The starting design is a 92-residue helical minibinder set against the succinate dehydrogenase flavin-adding protein (antitoxin of the CptAB toxin-antitoxin pair) from a hydrothermal vent metagenome. All structures and outcomes described here come from model predictions, not from experiments.

Target sequence: MSDETSTSTLTGNTFENWRRKSLFLAKRGNLESELLLAKYLETLEEISVEKSKIFRAFLSENDQNLFRWLMTFDPKMPREAVRPPDKYTQLIQEIRENYLK

Starting binder sequence: SLSRRIIRRFERELRRSGDPEEAFRRAFRFARRELDEEDEDDREEALFEAFEALAEIAYEAGYSLYDVHQLLVREGKFSRKETLKAQLRYVQ

Backbone model:
């Protein structure tokens, strides 16, 4: 690696390839989830290696979980039936916040 | 405010009928009419206010946030993108 900190972030062509594949994988059977995921990916300019793995794990979840977690989980009135796994809570908040920009 | 008017409509209808689902549906129809009369410049904020009010009364009527979203998009014919924005504002 050219320096230790630069290997912790996907940039340039590596990032663009990761983003393009992620956009393809974000094409789900639910339009609302697709809109959120696509806008997040399209406004992103780089991503840490760690977060890129969390994002891809999130995309591997089934469509109904993605919908429930992205669309219906209300942290002010949390319900266990729609609560996301802890590893996704920061990511979900970021995706939502990005859409609201 | 539109939010307060929707909630008051729900409470009035609930007192009249004793049926929370019917009261909710009447409040939804009221909200839809009010939103249809909003100027385009005010529509986004009005839609958020309507979502907020409908979400708050949904629990009493046995509806979820998903049901509120779907009613606005499918029956109310409001933009999926704008309704999603209103919902995300509510859960933030």
């Amino acid at each position: 690696m050219s320096d230790e900190t630069s290997t912790s972030t996907l940039t340039g062509n590596t990032f663009e390839n990761w983003r393009r594949k992620s956009l393809f994988l974000a094409k789900r059977g639910n339009l609302e989830s697709e809109l959120l995921l696509a806008k997040y990916l399209e406004t992103l300019e780089e991503i840490s290696v760690e977060k890129s793995k969390i994002f891809r794990a999130f995309l591997s979840e089934n469509d109904q979980n993605l919908f429930r977690w992205l669309m219906t989980f209300d942290p002010k009135m949390p319900r266990e039936a729609v609560r996301p796994p802890d590893k996704y809570t920061q990511l979900i908040q970021e995706i939502r916040e990005n859409y609201l920009k | 405010s539109l939010s307060r008017r929707i909630i008051r409509r729900f409470e009035r209808e609930l007192r009249r009928s004793g049926d929370p689902e019917e009261a909710f549906r009447r409040a939804f129809r009221f909200a839809r009419r009010e939103l249809d009369e909003e100027d385009e410049d005010d529509r986004e904020e009005a839609l958020f206010e309507a979502f907020e009010a409908l979400a708050e009364i949904a629990y009493e009527a046995g509806y979820s946030l998903y049901d509120v979203h779907q009613l606005l998009v499918r029956e109310g014919k409001f933009s999926r993108k704008e309704t999603l924005k209103a919902q995300l504002r509510y859960v933030q």

The binder makes most of its contacts through helix 5. There, Leu84 and Leu88 lie against a largely hydrophobic target surface that includes Leu35, Leu36, Tyr99 and Leu100. The target's Glu32 forms a salt bridge with binder Arg80 and a hydrogen bond with His69 of helix 4, while binder Tyr59, on helix 3, reaches target Met77 in a loop.

Each variant is compared with the reference, meaning the best design up to that point.

## Position 91

Glutamine in place of Val91, near the end of helix 5, is predicted to be beneficial. Valine only rests against target Asp74 and Arg96. The longer, polar glutamine hydrogen-bonds to Arg96 and to the backbone of target Met71 and Phe73, which probably outweighs the contact lost between binder Leu88 and target Leu36. This variant becomes the reference.

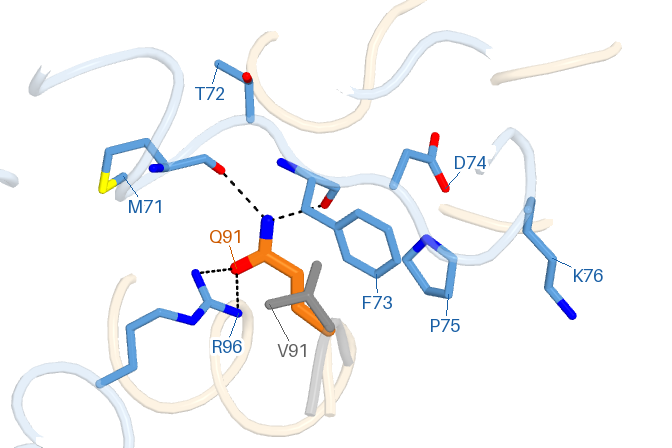
Glutamine (orange) in place of Val91 (gray), with target residues in blue, including Met71, Phe73, Asp74 and Arg96. The close-ups each come from a single predicted structure, whose polar contacts are dashed; the discussion ignores those that don't recur across predictions.

## Positions 66 and 91

Threonine in place of Tyr66, together with valine in place of Gln91, is predicted to weaken binding. Tyr66, on helix 4, hydrogen-bonds to target Asn30 and Glu32 and lies against Phe67 and Met71; threonine reaches only Phe67. Valine gives up the side-chain hydrogen bonds of glutamine. Since that undoes the previous gain, the cost of threonine itself is unclear.

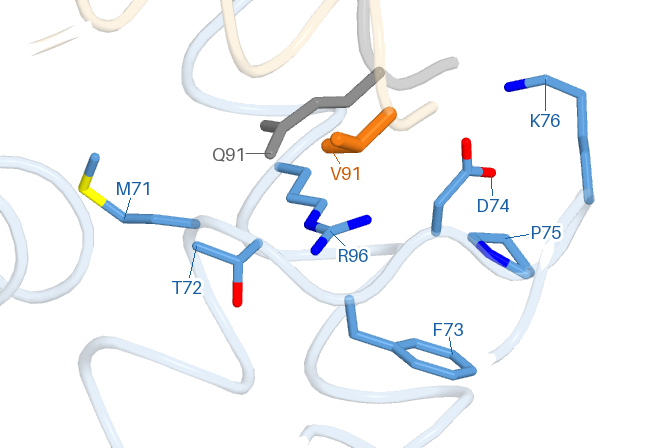
Valine in place of Gln91, beside target Met71, Phe73, Asp74 and Arg96.

## Position 66

Histidine in place of Tyr66 is predicted to be neutral, and the reference keeps its tyrosine. Histidine retains only the contact with target Phe67, losing the hydrogen bonds to Asn30 and Glu32. The contacts do not explain why this costs so little, though the result suggests that those bonds are dispensable here.

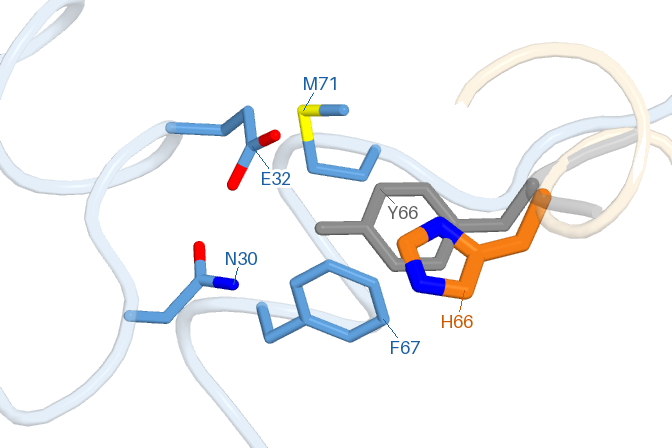
Histidine in place of Tyr66, with target Asn30, Glu32, Phe67 and Met71.

## Positions 85 and 90

Glutamate in place of Lys85 and arginine in place of Tyr90, both on helix 5, are computed to be unfavorable together. Lysine lies against target Leu100, whereas glutamate just grazes Tyr99. Arginine trades the tyrosine's contact with target Lys76 for a salt bridge to Asp74. The new ion pair does not rescue the variant, and either substitution could be responsible.

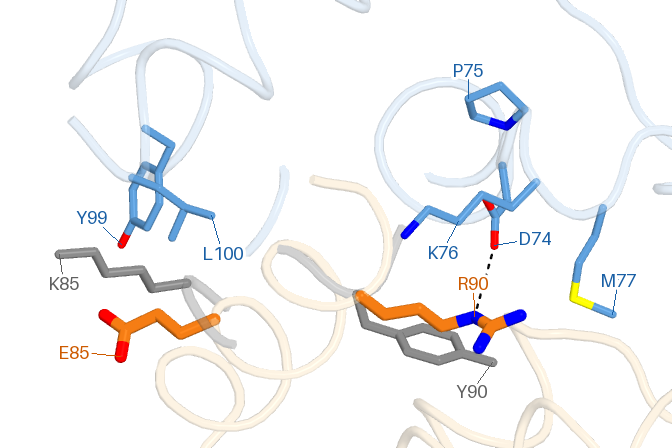
Arginine in place of Tyr90 and glutamate in place of Lys85, near target Asp74, Lys76, Tyr99 and Leu100.

## Positions 80 and 85

With tyrosine in place of Arg80 and leucine in place of Lys85, binding is predicted to weaken. Tyrosine touches target Leu31 and Glu32 but has no positive charge to sustain the salt bridge with Glu32. Leucine makes only glancing contact with target Tyr99 and Leu100. The lost charge pairing is a plausible cause, though it is not isolated here.

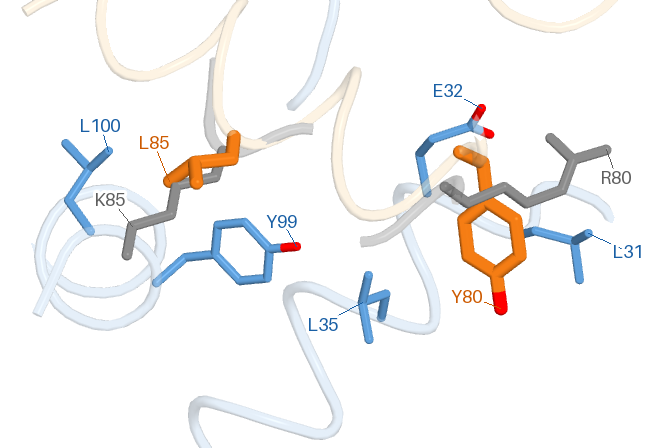
Tyrosine in place of Arg80 and leucine in place of Lys85, with target Leu31, Glu32, Leu35, Tyr99 and Leu100.

## Positions 85 and 89

Leucine in place of Lys85, paired with lysine in place of Arg89, is predicted to be deleterious. Position 85 still lies against target Leu100, and position 89 still only brushes it. These unchanged contacts leave the result unexplained.

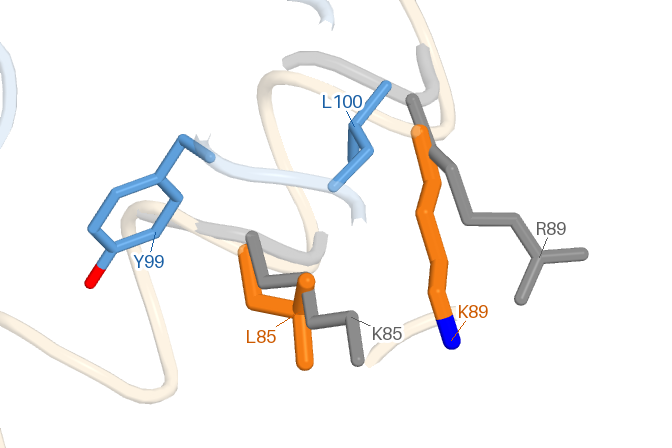
Leucine in place of Lys85 and lysine in place of Arg89, next to target Tyr99 and Leu100.

## Positions 65 and 82

Serine in place of Leu65 and alanine in place of Glu82 are together predicted to strengthen binding. On helix 4, leucine sets a hydrocarbon against the charged target Asp74, while serine offers it a hydrogen bond. Position 82 has no lasting target contact before or after, so serine is the likelier source of the gain, although it is not tested alone. Binder Arg80 also picks up target Leu35, and Gln91 loses its bond to the Met71 backbone. Both substitutions enter the reference.

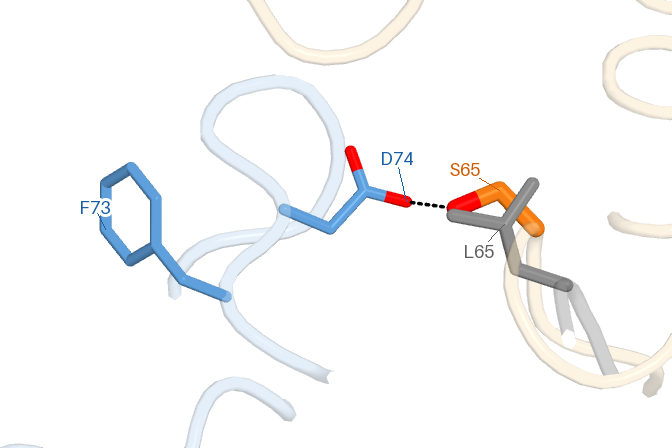
Serine in place of Leu65, beside target Phe73 and Asp74.

## Position 88

Aspartate in place of Leu88 is computed to be strongly unfavorable. This helix 5 leucine nestles against target Arg96, Tyr99 and Leu100. With aspartate, the binder cannot be placed on the target with any confidence, so there are no new contacts to interpret. A short, charged side chain is probably a poor match for this mostly nonpolar patch, even with an arginine nearby.

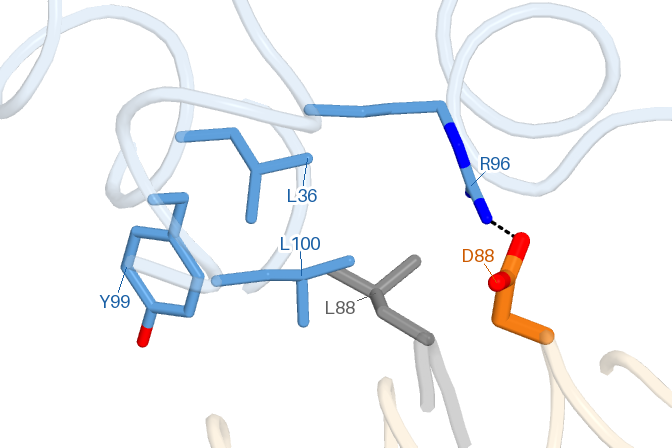
Aspartate in place of Leu88, among target Leu36, Arg96, Tyr99 and Leu100.

## Position 80

Lysine in place of Arg80 is predicted to weaken binding. It stays in touch with target Leu31 and Glu32 but loses both the salt bridge to Glu32 and the contact with Leu35. Positive charge alone seems insufficient; the site may need arginine's longer reach and broad guanidinium group.

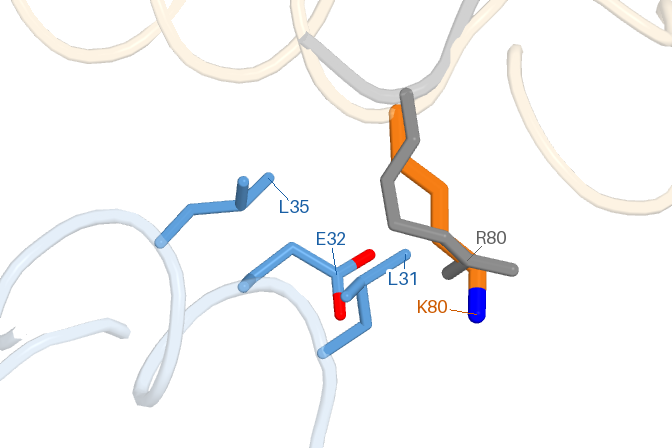
Lysine in place of Arg80, with target Leu31, Glu32 and Leu35.

## Positions 56 and 85

Alanine in place of Glu56, combined with glutamate in place of Lys85, is predicted to be deleterious. Alanine removes the salt bridge from helix 3 to target Lys76. Glutamate skims target Tyr99 and Leu100 much as lysine does. Nearby, binder Arg80 loses target Leu35, and the backbone of binder Lys81 loses a hydrogen bond to Tyr99. The effects of the two substitutions cannot be separated.

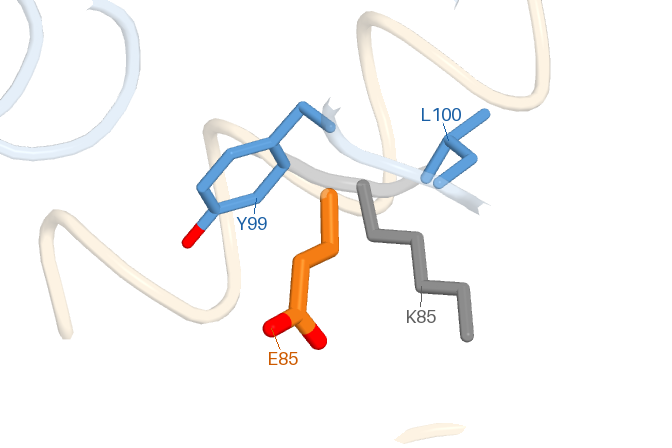
Glutamate in place of Lys85, near target Tyr99 and Leu100.

## Positions 69 and 87

Leucine in place of His69 and methionine in place of Gln87 are computed to be favorable as a pair. Each gives up a hydrogen bond: Leu69 now simply rests against target Glu32, and Met87 only brushes target Met71, whose backbone the glutamine binds. Meanwhile, binder Tyr66 regains hydrogen bonds to target Asn30 and Glu32. The gain may come from neighbors settling into better positions, but neither substitution can be credited alone. Both are carried forward in the new reference.

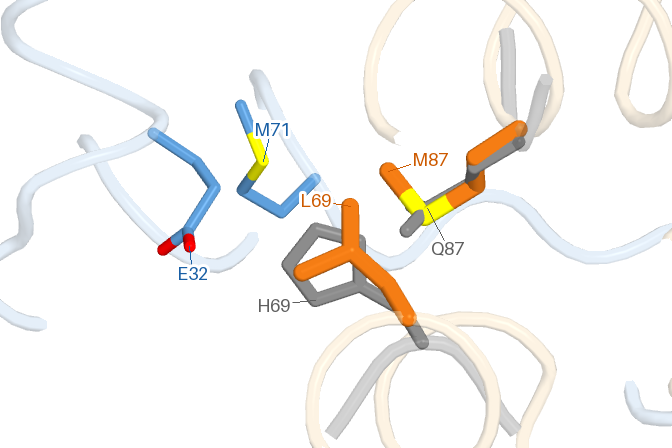
Leucine in place of His69 and methionine in place of Gln87, with target Glu32 and Met71.

## Position 56

Tyrosine in place of Glu56 is predicted to leave binding about the same, and it is not adopted. The salt bridge to target Lys76 disappears, and tyrosine finds no stable contact of its own. The bridge therefore seems to contribute little, which casts suspicion on Glu85 in the earlier variant that also carries Ala56.

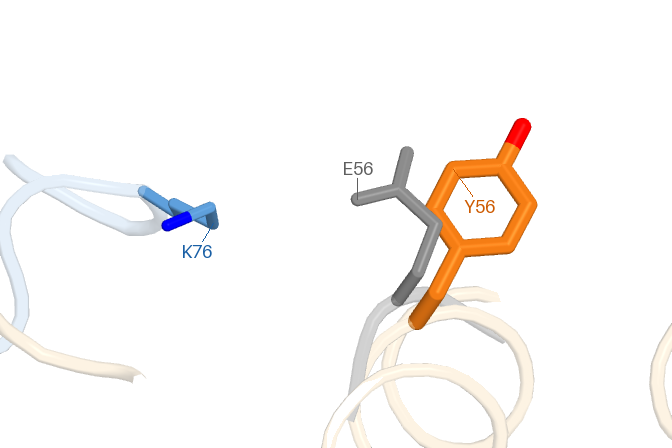
Tyrosine in place of Glu56, near target Lys76.

## Position 84

Arginine in place of Leu84 is predicted to weaken binding sharply. Leucine sits at the center of helix 5's footprint, against target Glu32, Leu35, Leu36 and Tyr99. Arginine gains a salt bridge to Glu32 and a hydrogen bond to Tyr99 but abandons both target leucines. The binder shifts, and its Glu56 and Tyr59 lose target Lys76. The polar gains apparently cannot replace the hydrophobic fit.

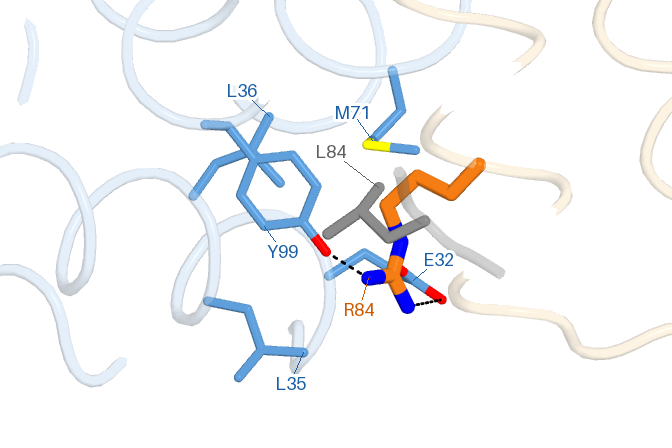
Arginine in place of Leu84, among target Glu32, Leu35, Leu36, Met71 and Tyr99.

## Position 91

Valine in place of Gln91 is predicted to be strongly deleterious. In this reference, glutamine hydrogen-bonds to target Arg96 and the Met71 backbone and lies against Phe73; valine touches only Asp74. Helix 3 also loses its contacts with target Lys76 and Met77. Tested alone in both directions, this exchange favors glutamine, probably because it ties the target's loop and Arg96 to the binder.

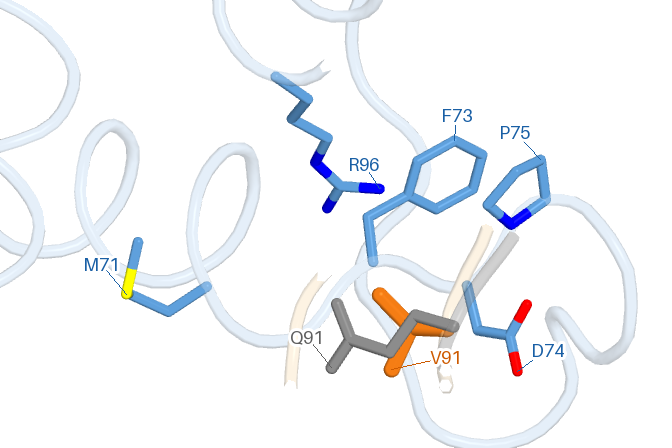
Valine in place of Gln91, with target Met71, Phe73, Asp74 and Arg96.

## Position 80

Methionine in place of Arg80 is computed to be unfavorable. It keeps the contacts with target Leu31 and Leu35 and touches Glu32, but cannot form the salt bridge. Binder Tyr66 also loses target Asn30, and Leu69 loses Glu32. As with lysine, the loss coincides with a missing ion pair, which suggests that nonpolar contact is not enough here.

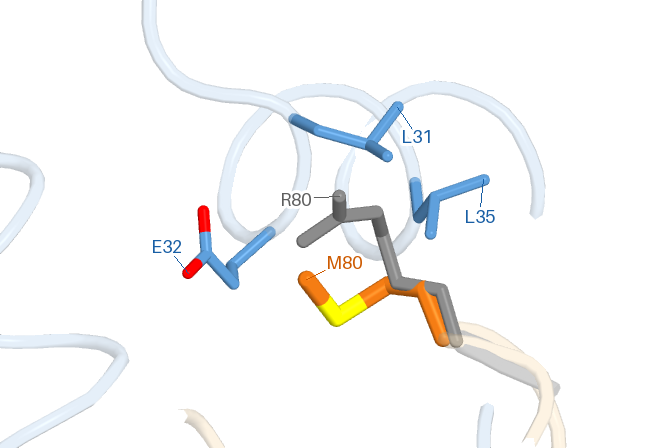
Methionine in place of Arg80, with target Leu31, Glu32 and Leu35.

## Positions 66 and 91

A variant with isoleucine in place of Tyr66 and valine in place of Gln91 is predicted to weaken binding greatly. Isoleucine keeps target Phe67 and Met71 but cannot hydrogen-bond to Asn30 or Glu32, and valine again touches only target Asp74. Valine alone already brings a large predicted loss, so this says little about isoleucine.

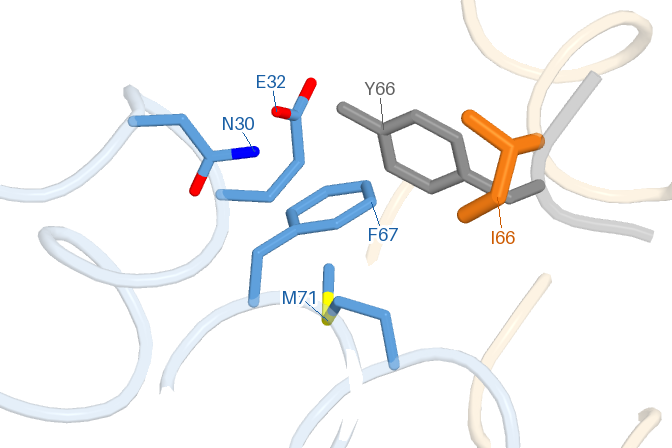
Isoleucine in place of Tyr66, with target Asn30, Glu32, Phe67 and Met71.

## Position 84

Asparagine in place of Leu84 is predicted to be highly deleterious. Although similar in size and still touching target Glu32, Leu36 and Tyr99, it loses Leu35. It adds a hydrogen bond to the Glu32 backbone, while helix 3 again lets go of target Lys76. Together with the arginine result, this points to a need for a nonpolar side chain.

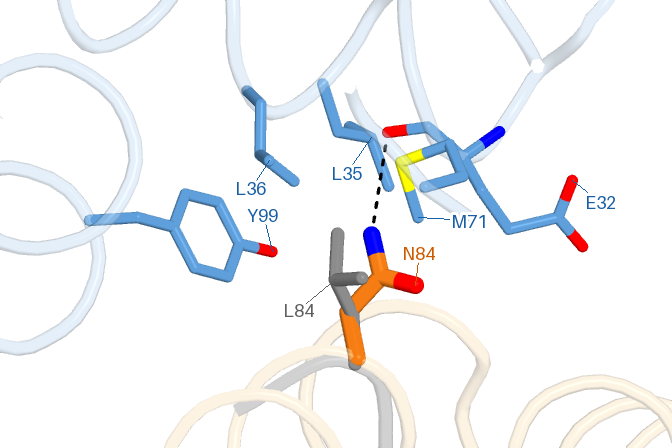
Asparagine in place of Leu84, among target Glu32, Leu35, Leu36, Met71 and Tyr99.

## Positions 80 and 92

Lysine in place of Arg80, along with aspartate in place of Gln92, is computed to be very unfavorable. Lysine keeps only target Leu31, losing Leu35 and the salt bridge to Glu32. At the binder's C-terminus, aspartate has only a faint contact with target Leu100, against which glutamine rests. Binder Gln70 also loses its hydrogen bond to Glu32. The drop exceeds that for lysine alone, so aspartate may add to it, though the references differ.

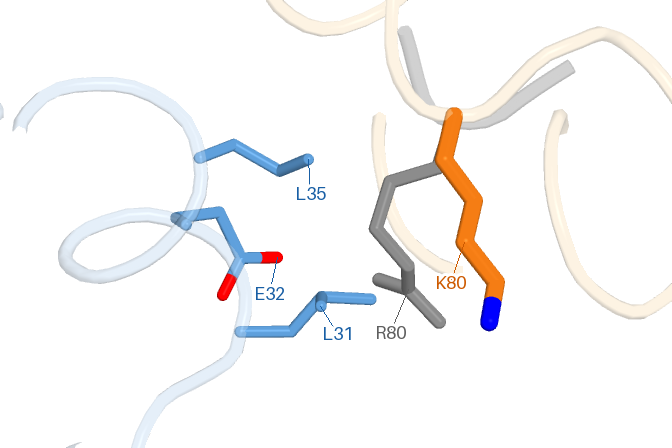
Lysine in place of Arg80, beside target Leu31, Glu32 and Leu35.

## Positions 69 and 91

Glutamate in place of Leu69 and tyrosine in place of Gln91 are together predicted to weaken binding severely. No reliable arrangement of the complex emerges, so any explanation rests on the old contacts. Glutamate would bring a negative charge next to target Glu32, and a bulky tyrosine may not reproduce glutamine's bonds to target Arg96 and the Met71 backbone. Either could be responsible.

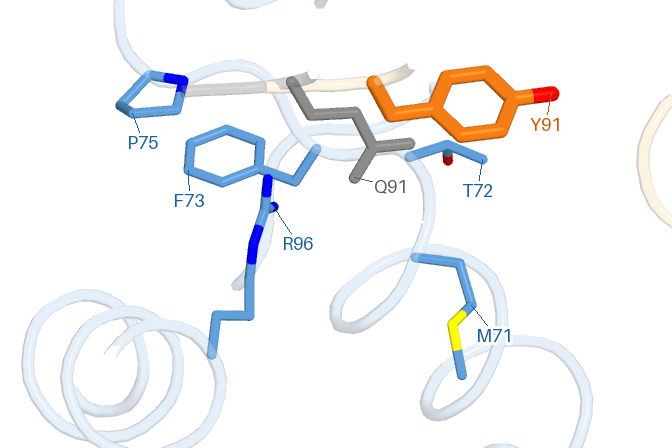
Tyrosine in place of Gln91, with target Met71, Phe73 and Arg96.

## The best design

The best design is the reference established by the substitutions at positions 69 and 87. It differs from the start by Ser65, Leu69, Ala82, Met87 and Gln91. Its interface is modelled with confidence, and it is predicted to bind far better than the starting design.

Final binder sequence: SLSRRIIRRFERELRRSGDPEEAFRRAFRFARRELDEEDEDDREEALFEAFEALAEIAYEAGYSSYDVLQLLVREGKFSRKATLKAMLRYQQ

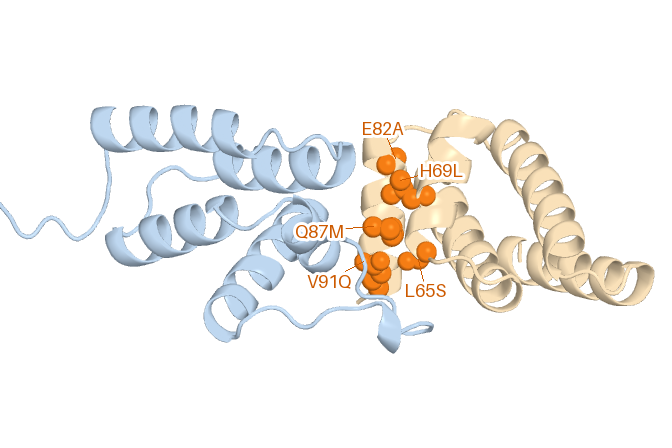
The whole final complex, with the target in pale blue, the binder in pale orange and the side chains that differ from the start as orange spheres.

## What the target wants

The predictions favor a hydrophobic center with well-placed polar groups around it. Binder positions 84 and 88 carry that center, with leucines covering target Leu35, Leu36, Tyr99 and Leu100. Position 80 favors arginine, which pairs with target Glu32 while lying along Leu31 and Leu35. Position 91 favors glutamine, whose amide reaches target Arg96 and the Met71 backbone.

A small hydrogen-bonding residue at binder position 65, facing target Asp74, also appears helpful, as do leucine at 69 and methionine at 87, though this evidence comes from paired substitutions. Position 66 tolerates histidine as well as tyrosine, and the salt bridge from position 56 seems optional.

The predictions argue against polar or charged side chains at 84, aspartate at 88, valine at 91, and lysine or methionine at 80. Lys85 is best left in place, since every variant that changes it fares worse, although none changes it alone. On this surface, a new salt bridge or hydrogen bond is not expected to repay the loss of the central hydrophobic contacts.